The target is a VWA domain-containing protein from a Chthoniobacterales bacterium, possibly a single domain of it.

Target sequence: MPLRSVPVQAALPLNDETYEPRNNTALLDAIGQTIDELGKSLAALPEKDRPGQVIVAILTDGLENASRRYAWTDVADRIKQQTAGYKWTFLFLGANQDAIATAAQLNIAAGNSASYVADAAGSAASHAAFSRKARALRRNSMGIASQEETADAAAPMATILQEEDGKQRKSR

Starting minibinder sequence: MRYREVLVRFDPDSGTAIIVIVDDDDDPDDGDIKVTISSDTAVIVVDNDDGSQIFEIPLKPSTFFFRFRLRR

Here is the predicted structure of the unmutated complex.
């Protein structure tokens, strides 16, 4: 599906449902296609209209074994290029794997990766950790981060995730 | 032109979600963006000075992107 706009609407909060891991993941194709499609769209903009920051979070609950269009090096080279040249930040949250090792293979810094537990609390923690890190990164880039947000922007993703995981399990 | 965008790609068959925040960092009033993904829905909440906007996106078993242009 190509990119599309959707209208703004008010909505009730959604429930937390368990998303179970799968054995067949086209991770490299998903990442590579996202980078290429977004990069093409942004490159079409005049430089003054291009975004100041792009944050890409990759959440996966399976191992790569289904990609047909992109090899590991194809994705890793793209990530390196977008990180170094265009202020893109990549975050990697993986279940059922050593996320730090996988992220390193993709040129994602260890501080921007973490492994989460593939259950309802772990999935909720991964979403909360992403939102918390993204807020901190955005506000730090704009020079308006609170003391806590400044710390979160610098903190390893694994530390943030561990804290959020603890919160999710305590609220039982 | 100024805009903020949130893109969500979700493939439930592969268990992969990719969330992209595209931000114009020349406006200090930018709101907080929170994303929650369940098995069939993504919820995106944008909190800014003028109030909260909530997007509910049904996730289907296909590869696709949802893009939201946020108004200032």

All structures and changes in binding described here are computational predictions, with no measurements to confirm them.

The first mutant, I54E, is predicted to leave binding about the same. Position 54 lies in the binder's fifth strand, where neither isoleucine nor glutamate keeps a steady contact with the target, so the new charge has no evident partner. The binder shifts, and its D23 stops packing against target R138. The starting design remains the parent sequence, against which mutants are compared.

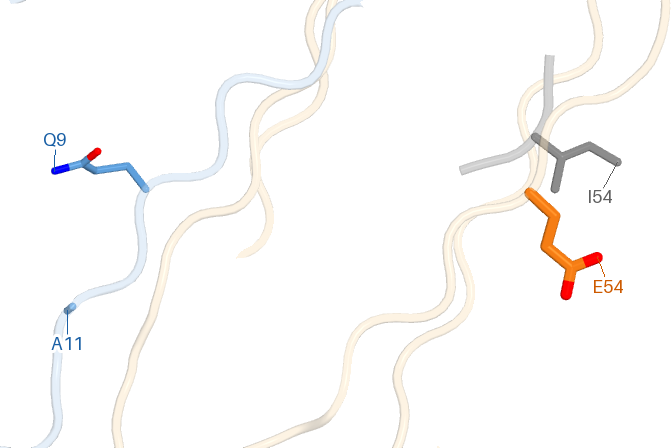
I54E near target Q9 and A11, with the old side chain gray, the new one orange and target residues blue. Here and below, any dashes link polar atoms that lie close in one sampled model; some don't hold up in repeat predictions, and the text doesn't count them.

E56D, in the same strand, is predicted to be harmless. The glutamate only grazes target L14, and the shorter aspartate has no lasting contact. As the binder moves, its P28 meets target I144 while its F65 leaves target L3, with no net advantage, so the mutation is not kept.

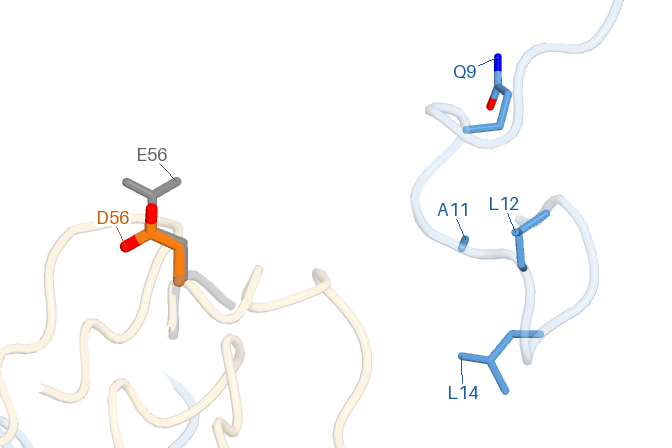
E56D with target Q9, A11, L12 and L14.

With G15A, predicted binding is essentially unchanged. Binder G15, in the second strand, makes a backbone-to-backbone hydrogen bond with target D61. Alanine only brushes target L59, T60 and D61, and in the shifted pose binder F65 again leaves target L3. This end of the strand pairing appears to tolerate a methyl group without profiting from it. Glycine stays.

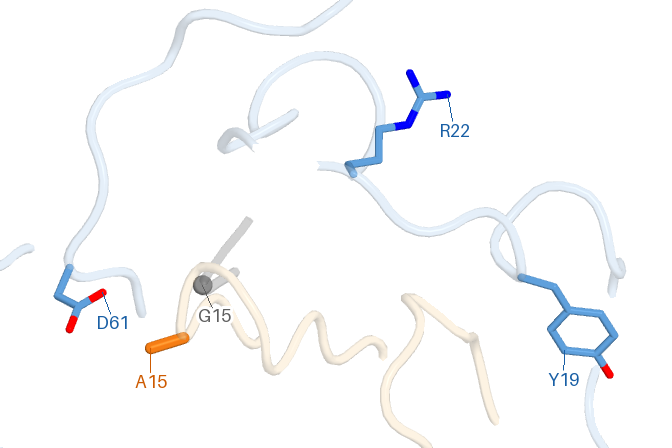
G15A with target Y19, R22 and D61.

F55W is predicted to be neutral. Neither aromatic ring at this fifth-strand position holds a contact with the target, and binder D23 loses its packing on target R138. A larger ring presumably offers little when it has no target surface to cover, and the parent sequence is retained.

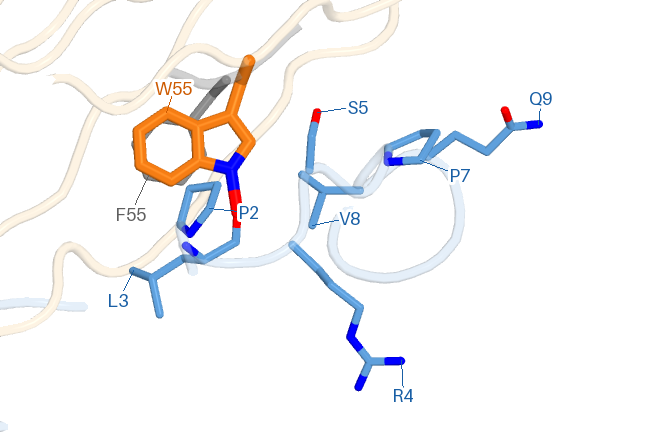
F55W with target P2, L3, R4, S5, P7, V8 and Q9.

A42L, in the binder's fourth strand, makes no appreciable difference to predicted binding. Neither side chain engages the target. The pose adjusts so that binder Y3 packs on target L42 and binder P28 on target I144, while binder D23 no longer packs on target R138. Contacts can evidently be rearranged without improving a design, and this mutation is set aside.

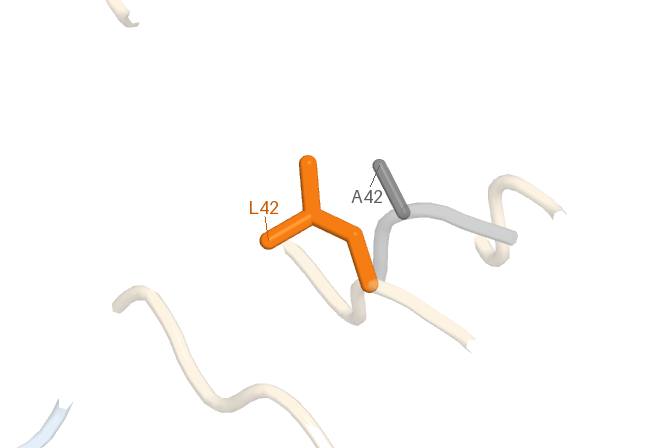
A42L, with no target residue near enough to be drawn.

F66L is predicted to boost binding. In the binder's sixth strand, the phenylalanine has no steady contact and the leucine just reaches target L12 and P13. More happens at a distance as the binder repositions: its loop residues D27 and D30 gain backbone hydrogen bonds with target R138, and its P28 packs on target M142, although its D23 gives up packing on R138. The smaller side chain may help by letting the binder settle differently. F66L enters the parent sequence.

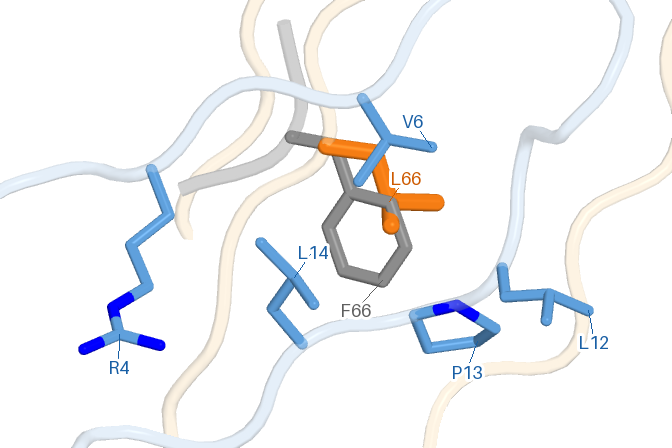
F66L with target R4, V6, L12, P13 and L14.

For F65M, at the neighboring position, predicted binding stays level with the new parent sequence. The phenylalanine now only skims target L14, and the flexible methionine lightly touches target L14, T18 and E37. Such glancing contacts probably bury too little surface to matter. The mutation is not adopted.

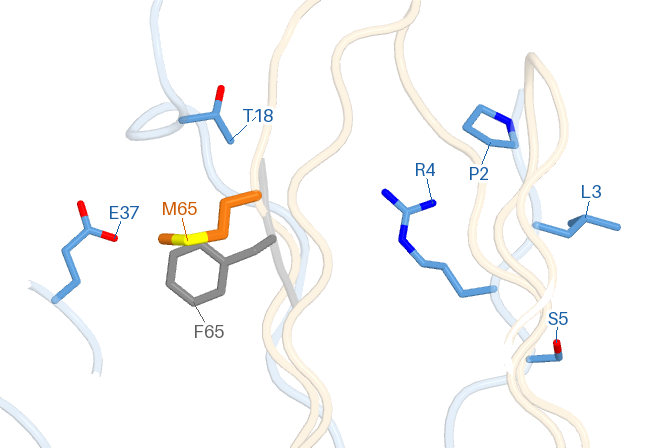
F65M with target P2, L3, R4, S5, T18 and E37.

T63V is predicted to diminish binding. Threonine, in the loop before the binder's sixth strand, lightly touches target N15 and D16, whereas valine, similar in shape but without the hydroxyl, keeps no contact. Elsewhere, binder D27 and D30 lose their backbone hydrogen bonds with target R138, while binder G31 gains one and binder D25 packs on target G52. That exchange may be unfavorable, but the contacts do not show how valine causes it. The parent sequence stands.

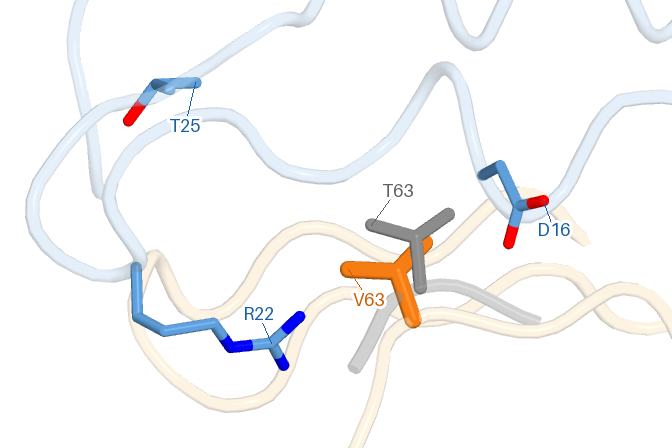
T63V with target D16, R22 and T25.

F65V is predicted to be harmless. Valine gives up the faint contact with target L14. The binder shifts, its D25 packing on target G52 and M142 and hydrogen bonding to target S141, while its R67 loses a hydrogen bond to target S41. Taken with the methionine mutant, this suggests that position 65 needs no aromatic ring in this parent sequence. With nothing gained, phenylalanine stays.

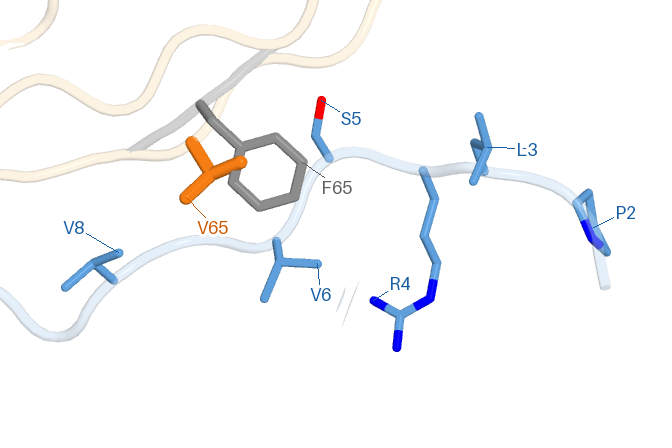
F65V with target P2, L3, R4, S5, V6 and V8.

Predicted binding is stronger with T63P. Like valine, proline loses the light contacts with target N15 and D16, so their loss alone cannot explain either result. Proline restricts the backbone, and may hold the loop in a shape that seats the binder better. In the new pose, binder V35 forms a backbone hydrogen bond with target S131, binder D25 packs on target G52, and binder F65 on target T34. Binder I18 leaves T34, and binder R9 loses its packing on target Q33 and its salt bridge with target E37. T63P joins F66L in the parent sequence.

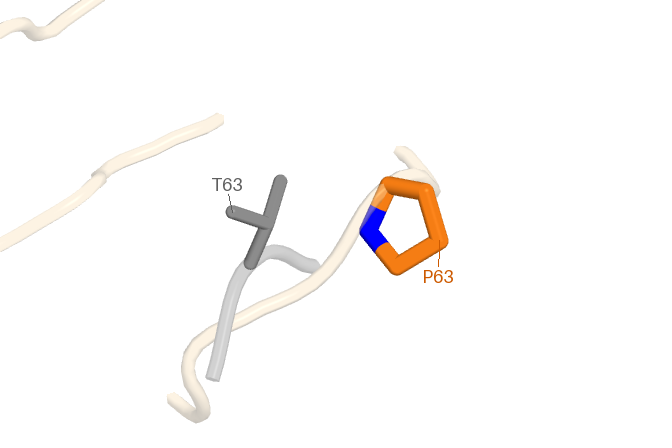
T63P, with the old binder laid onto the new pose and no target residue near enough to be drawn.

V20T is predicted to boost binding greatly. Valine, in the binder's second strand, packs on target V56. Threonine keeps the branched shape that suits a strand but replaces a methyl with a hydroxyl, and it sits loosely among target T34, L38, V54, I55 and V56. The binder shifts: its L7 packs on target L38, and its R9 hydrogen bonds to target T34 and recovers the salt bridge with target E37, while its F65 leaves T34. The threonine shows no hydrogen bond of its own to the target, so the benefit may come from this better fit of the first strand against the target helix. V20T is carried forward.

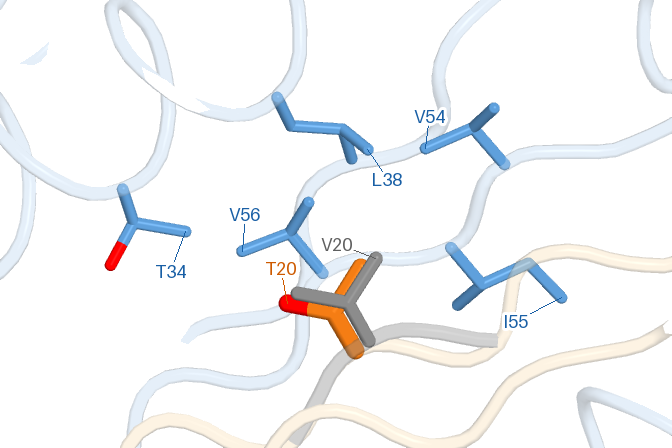
V20T with target T34, L38, V54, I55 and V56.

D25P is predicted to be very harmful. In the parent sequence, this aspartate in the loop after the binder's second strand packs on target G52 and S141 and hydrogen bonds to S141. The mutant cannot be placed on the target with confidence, so its contacts are unknown. Proline lacks both the carboxylate and the backbone amide hydrogen, and its ring may distort a loop that lies directly against the target. Aspartate is retained.

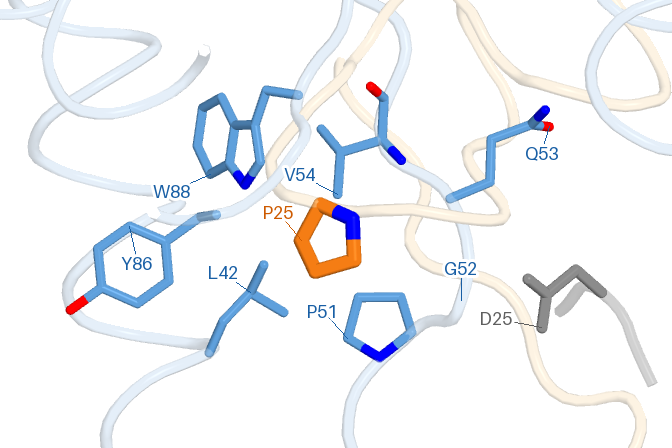
D25P laid onto the earlier design's pose, with target L42, P51, G52, Q53, V54, Y86 and W88.

With L70Y, predicted binding is much weaker. The leucine, in the binder's sixth strand, has no steady target contact, and tyrosine merely grazes target R4. Yet the pose changes: binder D24 loses its backbone hydrogen bond with target R138, and binder D25 its packing on target S141. Binder D30 gains a backbone hydrogen bond with R138, and binder R9 moves away from the like charge of target R22, but these evidently do not compensate. The bulky ring may disturb the binder's seating indirectly. It is not kept.

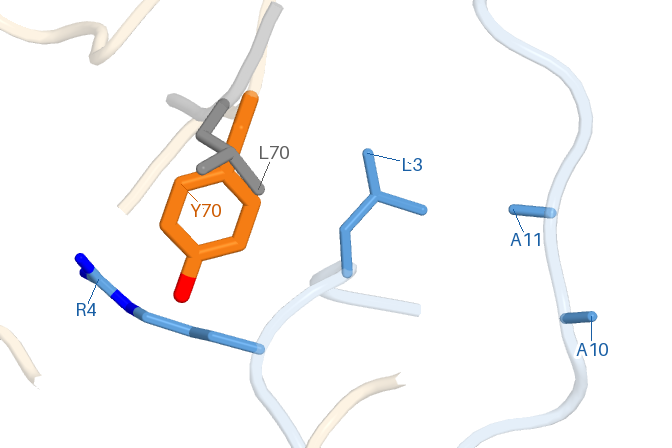
L70Y with target L3, R4, A10 and A11.

V22L is predicted to diminish binding. Valine, in the binder's second strand, packs on target L38 and P51, and leucine keeps both and adds target V54. Elsewhere, however, binder L7 loses its packing on target L38, binder R9 its hydrogen bond to target Q33, and binder P28 its packing on target I144. The longer side chain probably crowds a space that valine already fills well, so the parent sequence keeps valine.

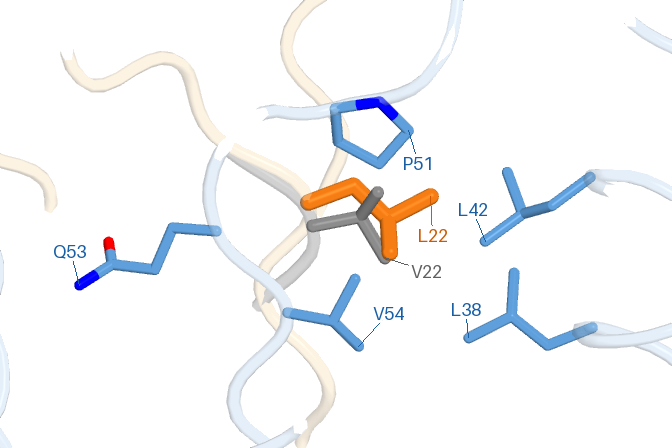
V22L with target L38, L42, P51, Q53 and V54.

G31D is predicted to be strongly harmful. Both residues at this binder loop position make a backbone hydrogen bond with target R138, and the added carboxylate forms no salt bridge. As the pose shifts, binder D30 pairs with target R139 and binder R67 hydrogen bonds to target S41. However, binder D24 loses its backbone hydrogen bond with R138, and binder D25 both its packing and its hydrogen bond at target S141. Glycine may allow a turn that aspartate strains, and the mutation is dropped.

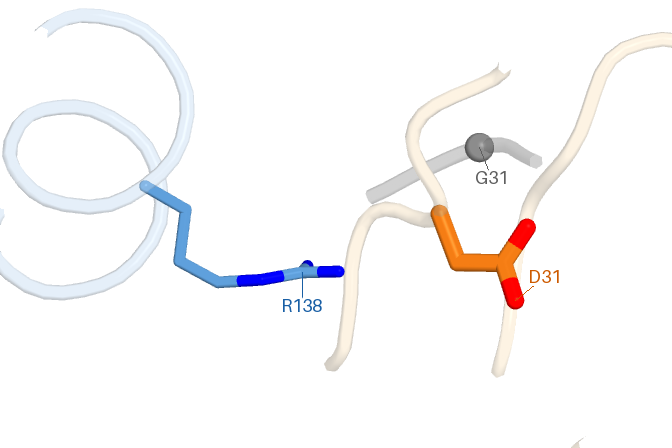
G31D with target R138.

The best design overall is V20T/T63P/F66L, with a confidently modelled interface and much stronger predicted binding than the starting design.

Final sequence: MRYREVLVRFDPDSGTAIITIVDDDDDPDDGDIKVTISSDTAVIVVDNDDGSQIFEIPLKPSPFFLRFRLRR

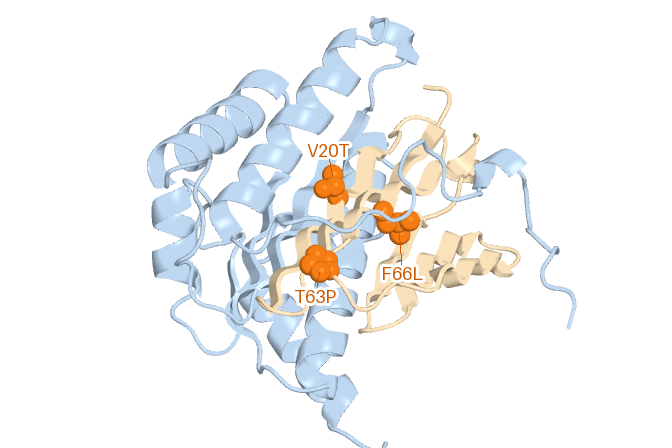
The final complex, with the target pale blue, the binder pale orange and the side chains that differ from the start as orange spheres.

For this target, the predictions favor a binder strand that pairs with the edge of the target's sheet, with binder G15, A17, I19, I21 and D23 making backbone hydrogen bonds to target D61, L59, A57, I55 and G52/Q53. Hydrophobic side chains flank the pairing: binder I19 and I21 cover target F130, and binder I18 meets target A30, I31 and T34. Compact, branched residues suit the region near target L38, with threonine preferred to valine at binder position 20 and valine to leucine at 22. Beside them, binder L7 packs on L38 and binder R9 supplies a positive charge for target E37.

The predictions also favor an acidic stretch facing target R135, R138 and R139, where binder D23, D24 and D32 form salt bridges and binder D25 holds target S141. Proline at binder position 63, which finally rests on target R22, and leucine at 66 appear to help the binder sit well, while the substitutions at 42 and 54 to 56 offer no predicted gain. The changes to avoid are proline at 25, aspartate in place of glycine at 31, tyrosine at 70, leucine at 22 and valine at 63. Above all, the models favor preserving the shape of the binder's acidic loop and its hold on target R138 and S141.